# A nanobody against a helical face of a Leptospira transposase

How does a binder grip a surface where oily side chains lie between charges of both signs? Nonpolar groups gain from being covered, while charged groups give up water when buried and need partners in return. That is the problem on this largely helical site of an IS200/IS605 family transposase from Leptospira kmetyi. All structures and binding outcomes here are computed predictions, with no assay behind them.

The target: MKIIKLDKIKRKSRLTHSEYRNDYHLMFATKSYNPWLNPLLIIRIRILFREKAEELNLKLYLVNGFKNHIHVLLSIPPTITISNTVRHLKGYSSRVLGKKKFWKEGYLIQSIGEKDFALAFSNIQNQAKYHRNRSAQNEIREFLKSA

The starting nanobody: QVQLVESGGGLVQAGDSLRLSCAASGRTSRTRLAGWFRQALGKEREFVAVITLSDGYTYYTDSVKGRFTISRDNAKNTVYLQMNSLKPEDTAVYYCARRGGKLRGDVDSPDAYDYWGQGTQVTVSS

The two are predicted to dock like this:
């Protein structure tokens, strides 16, 4: 539950006591859903997203993926927009990997409440097990239902 | 800036287990990736296993999957390689490595790593 008090907002320049919970499940795909992501490339992407998250002061909880899509569980502070966050993650990784059109345009994002966090974390962590019987299209469909 | 010291090698028989340790010291806060490589006599250094230090994601070369386990203890700045069901083909000098700078190359390539230990010999007799 987010609680925003007006007196805390009015004192932004002097207050360090503001509380927020801005956790998100972010998902996006490779260009044309090409199955370019292997375990070694996912390791590179995890490192690159960590580096960018530290630069942007994001809390990065988890990055994982399978074949043609990436899941990111993160907290985005109110000082940066969702769209800028995604642009930085995609752009940085695409440049370092040397592939200008590595990622498909667009993304899916959903805020995550406290009760759903542990399940989301577990599902993202176990991507290979999840996809033994499911496709990326099925996962995208399930993601949209939980919105 | 980062020093790595391997330990735990030795002479064992096929089927035995060994646990290698890689203690890190110095400016370790920027190292995000740690791995184990091995080099048999007359061969190139080859990838064995890798772990991401922040979140513990692991990957193994096919020949050691199910037998070897890489792990880390960030509080002790130490990375381990538990080697079970050892085979004579596992005989090699084992090196631990860490990436310190910008990520370049594939994580199963020695070129991706900036810091290396001096190695520890593992010999598996038949």

Numbering runs sequentially along each chain, without an antibody scheme. Every swap is in the nanobody, and each variant is compared with the working design, the best so far.

## The arginines and the nonpolar patch

We begin with S54G in CDR2, and computed binding goes down. The serine donates or accepts a hydrogen bond with target R50, whereas glycine only grazes that residue. Losing the bond and loosening the loop may both contribute.

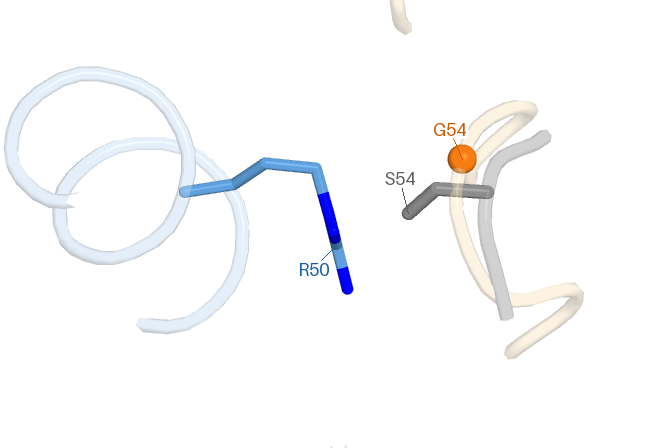
S54G beside target R50, with the old side chain gray, the new one orange and target residues blue. The close-ups each come from a single predicted structure, whose polar contacts are dashed; the discussion ignores those that don't recur across predictions.

With R99K+V107D in CDR3, computed binding drops sharply, and no reliable pose emerges. In the working design, R99 forms a salt bridge with target E51 and V107 rests on target L40 and I43. A carboxylate on that oily patch is a plausible problem, but the swaps cannot be separated.

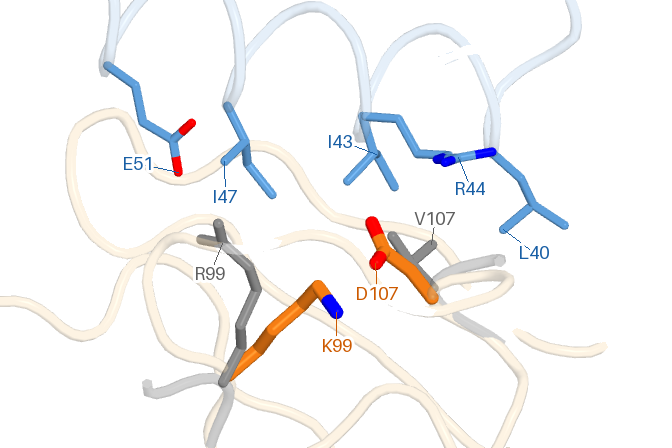
R99K+V107D laid onto the earlier pose, near target L40, I43 and E51.

D55E leaves computed binding about the same. The longer CDR2 acid moves its salt bridge from target R46 to R50, while binder S54 loses its hydrogen bond to R50. This looks like an even trade.

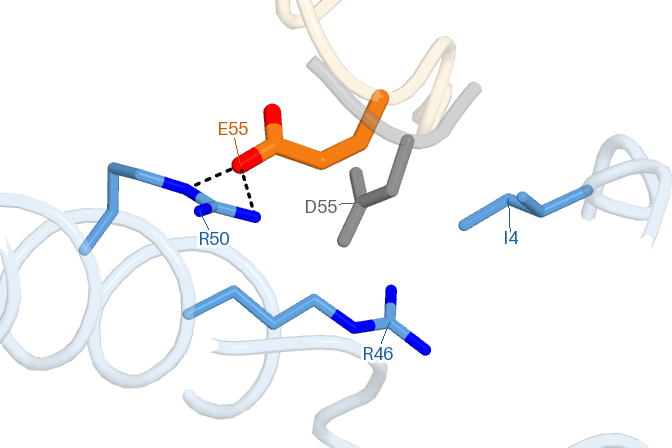
D55E with target I4, R46 and R50.

## CDR3 and the middle of the helix

R99T is expected to be a stronger binder. Threonine gives up the salt bridge to target E51 and makes no lasting contact itself. However, the backbone of binder L103 now hydrogen-bonds to E51, and binder D55 and Y57 reach target I4 and M1. Perhaps the smaller residue lets the loops settle better. R99T enters the working design.

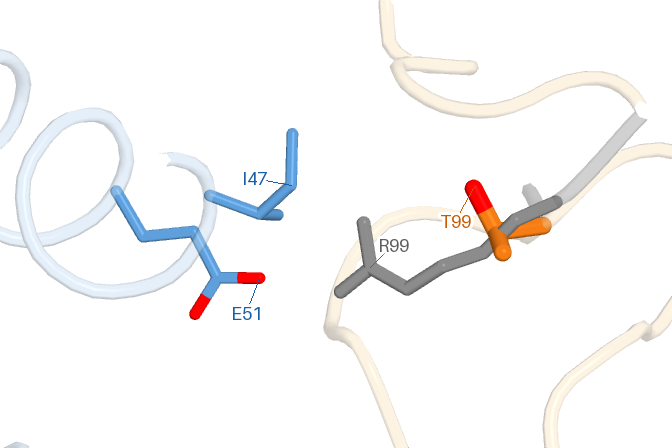
R99T with target I47 and E51.

For L103H, computed binding holds level. Histidine lies against target R44 and I47 as leucine does, and keeps the backbone hydrogen bond to E51, which needs no particular side chain. We stay with leucine.

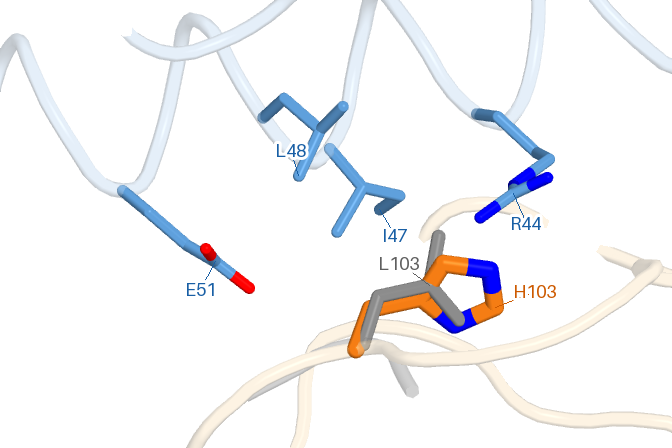
L103H with target R44, I47, L48 and E51.

L33F, in CDR1, is expected to be a much weaker binder. Leucine sits against target I47, but with phenylalanine the complex has no dependable pose. Both are hydrophobic, so the likely trouble is the ring's size and shape.

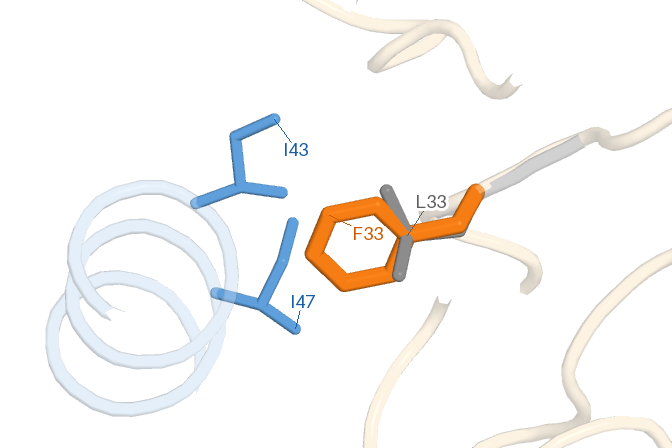
L33F laid onto the earlier pose, near target I43 and I47.

Computed binding goes up with D106P. The CDR3 aspartate forms a salt bridge with target R44, which proline scarcely reaches, and binder D55 also loses its bridge to target R46. The contacts do not explain the gain, though proline may stiffen the loop in a useful shape. We carry D106P forward.

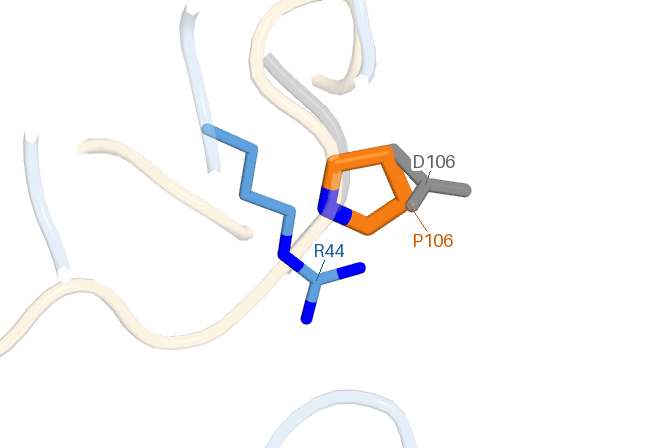
D106P beside target R44.

R30S+G105Y sends computed binding down. In CDR1, position 30 loses a marginal contact with target E54. In CDR3, glycine's backbone hydrogen bond to target R44 disappears, and the backbone of binder L103 switches from target E51 to R44. The loop appears to rearrange, though this pair cannot tell us which swap is costly.

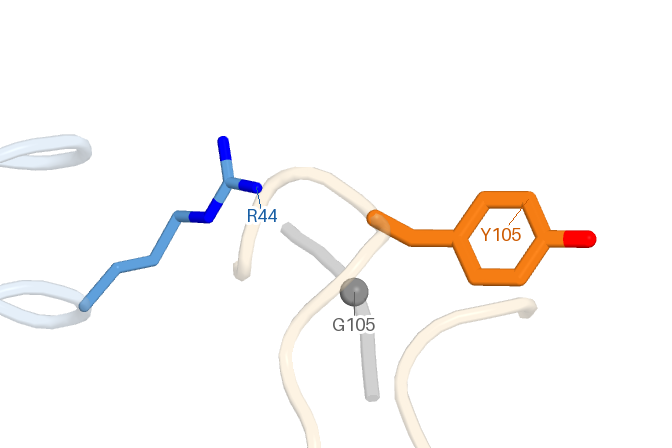
The G105Y swap beside target R44.

## CDR1 and CDR2 at the charged edge

T31S+S54R is expected to bind more strongly. Position 31 makes no sustained contact either way. At 54, a hydrogen bond to target R50 gives way to arginine lying against arginine, and binder P106 now settles onto target R44. Arginines can stack despite their like charges, which may help here, although neither swap is tested alone. Both join the working design.

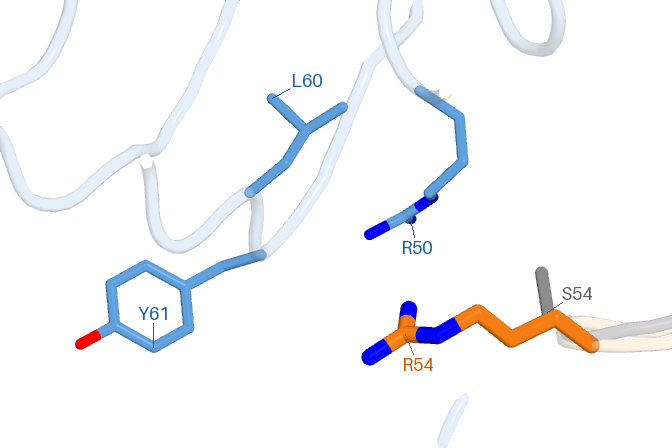
The S54R swap with target R50, L60 and Y61.

R32S+D111S makes little difference to computed binding. Binder R32 lies across target I47, R50 and E51 and forms a salt bridge with E54, while serine keeps only the I47 contact. Position 111 has no stable contact before or after. Those extra arginine contacts seem to buy little.

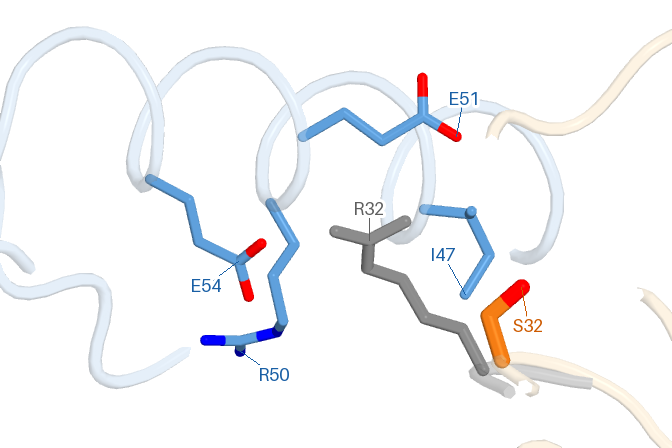
The R32S swap with target I47, R50, E51 and E54.

R32G+D108P is expected to be a weaker binder. Glycine only brushes target I47. Proline still covers target L40, as the aspartate does, but neighboring binder V107 loses target I43. Thinner nonpolar packing could explain the decline, and either swap could be responsible.

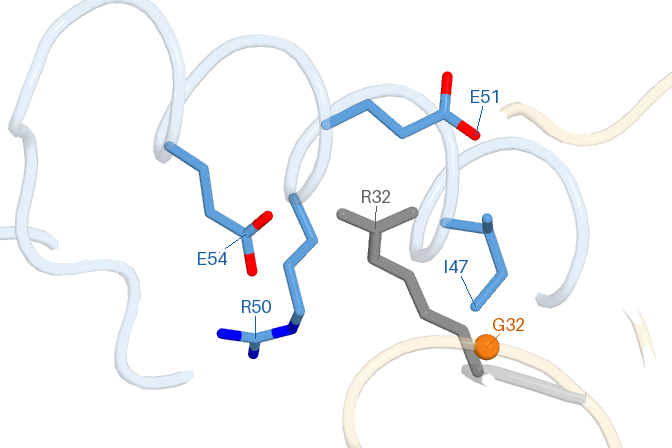
The R32G swap with target I47, R50, E51 and E54.

With R32S alone, computed binding is essentially unchanged. Serine again keeps target I47 and gives up the rest. This isolates the point that the salt bridge to target E54 is dispensable in the model, perhaps because water competes well for it. The working design retains R32.

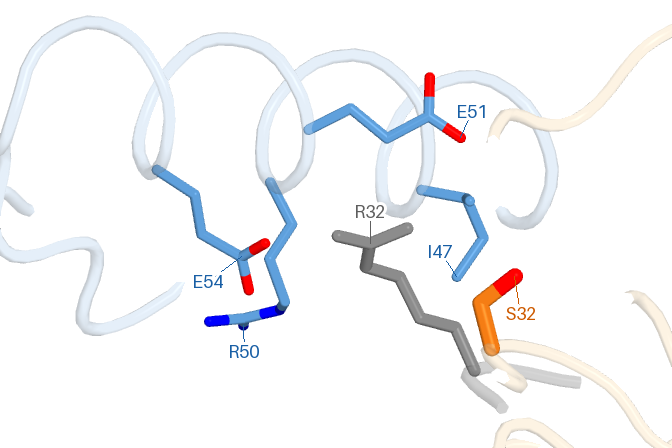
R32S with target I47, R50, E51 and E54.

## Loop backbones and the contacts around them

G105Y on its own takes computed binding far down. The backbone hydrogen bond to target R44 survives, but binder K102 leaves target E51, and binder R32 shifts its salt bridge from target E54 to E51. Glycine may allow a backbone shape or close fit that tyrosine cannot match.

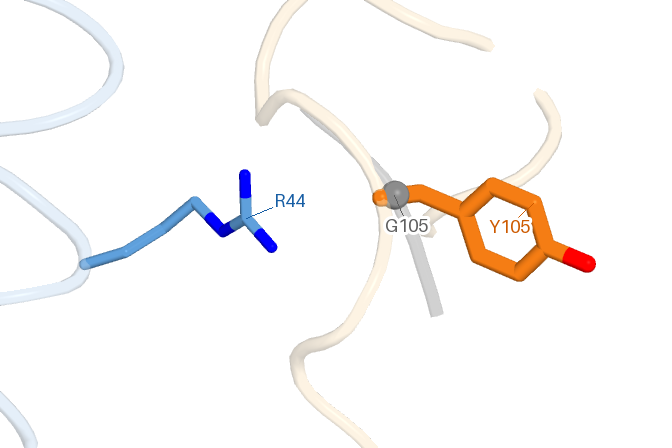
G105Y beside target R44, with the old binder laid onto the new pose.

L33P+G105D is expected to be a far weaker binder. Proline still meets target I47, but the pose shifts and binder R32 loses its packing on target I47 and E51. Aspartate at 105 hardly touches target R44, despite their opposite charges, and the backbone hydrogen bond is gone. Either swap could distort its loop.

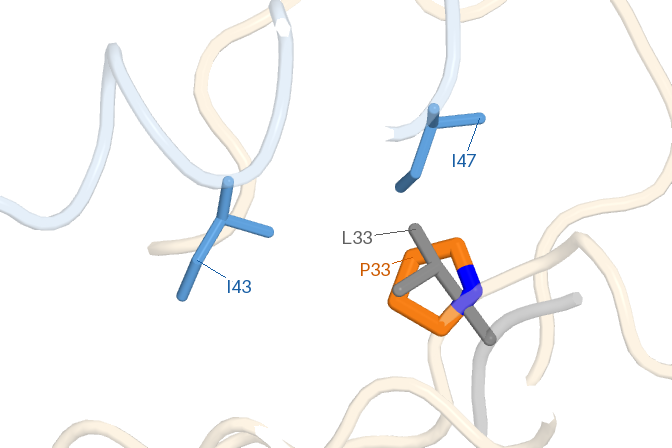
The L33P swap with target I43 and I47.

Computed binding falls steeply for R32E+T52W, with no convincing pose. Position 32 brings an acid toward target E51 and E54, while tryptophan replaces a small CDR2 threonine that just skims target I43 and I47. Repulsion, crowding or both could be at work.

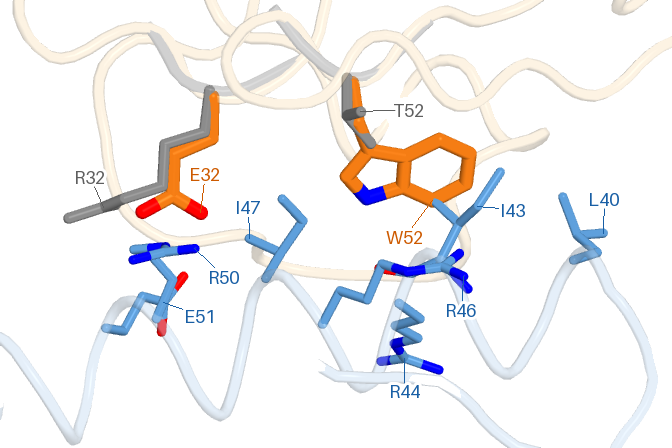
R32E+T52W laid onto the earlier pose, near target I43, I47, R50 and E51.

R32D+T52E, by comparison, leaves computed binding roughly where it is. Aspartate keeps the contact with target I47 but sits near the like-charged E51. Glutamate lies against target I43 and R46 and forms salt bridges with R46 and R50. A gain at 52 may offset a cost at 32. We keep the working design.

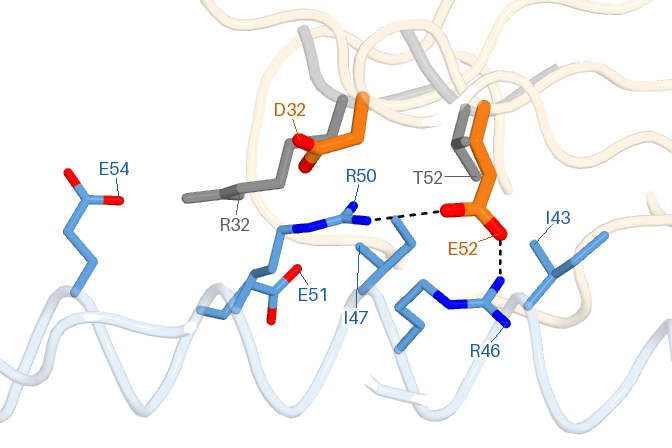
R32D+T52E with target I43, R46, I47, R50, E51 and E54.

With G56L in CDR2, computed binding goes down a long way. Neither residue holds a contact with the target, but binder R54 gains a salt bridge to target E54 and binder P106 lifts off target R44. The contacts offer no clear cause, and the loop may simply need glycine's backbone freedom.

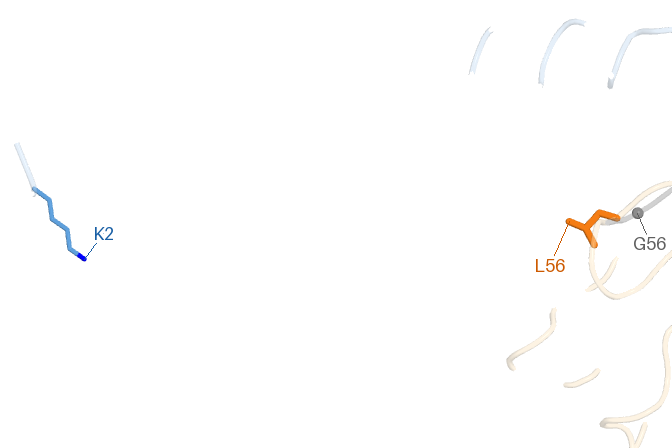
G56L with target K2.

## The whole interface

The best design carries T31S+S54R+R99T+D106P. It has a confidently modelled interface and is expected to be a much stronger binder than the starting nanobody.

Its sequence: QVQLVESGGGLVQAGDSLRLSCAASGRTSRSRLAGWFRQALGKEREFVAVITLRDGYTYYTDSVKGRFTISRDNAKNTVYLQMNSLKPEDTAVYYCARTGGKLRGPVDSPDAYDYWGQGTQVTVSS

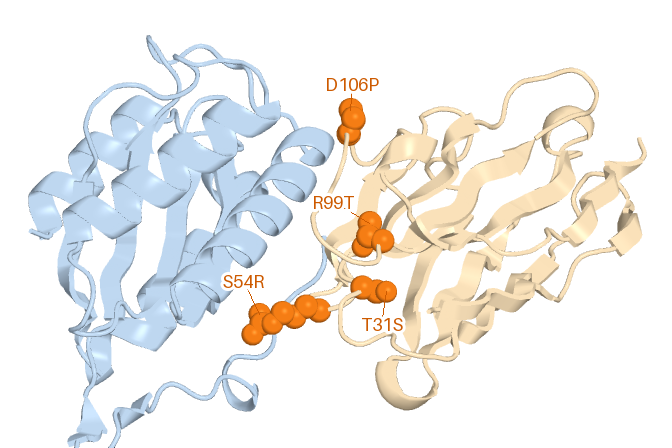
The final complex, with the target pale blue, the binder pale orange and side chains that differ from the start as orange spheres.

So what does this target want? The predictions favor compact nonpolar side chains along the helix, with binder L33 on target I47 and V107 on target L40 and I43. Binder Y59 covers target P39 and L40, and Y57 covers target I4 and R46, though neither tyrosine is varied here.

In CDR3, they favor threonine over arginine at 99, glycine at 105 and proline at 106, with backbone hydrogen bonds to target R44 and E51. Position 103 accepts leucine or histidine. In CDR2, they favor glycine at 56 and a side chain at 54 that engages target R50, with arginine doing best in the company of S31. Position 32 in CDR1 can reach target I47 with either arginine or serine.

The predictions argue against phenylalanine at 33 and bulky replacements for glycines 56 and 105. Combinations with an acid at 107 or tryptophan at 52 also deserve caution. Above all, they favor loops that fit this surface over added salt bridges, since giving up the bridges at 99 and 106 raises computed binding.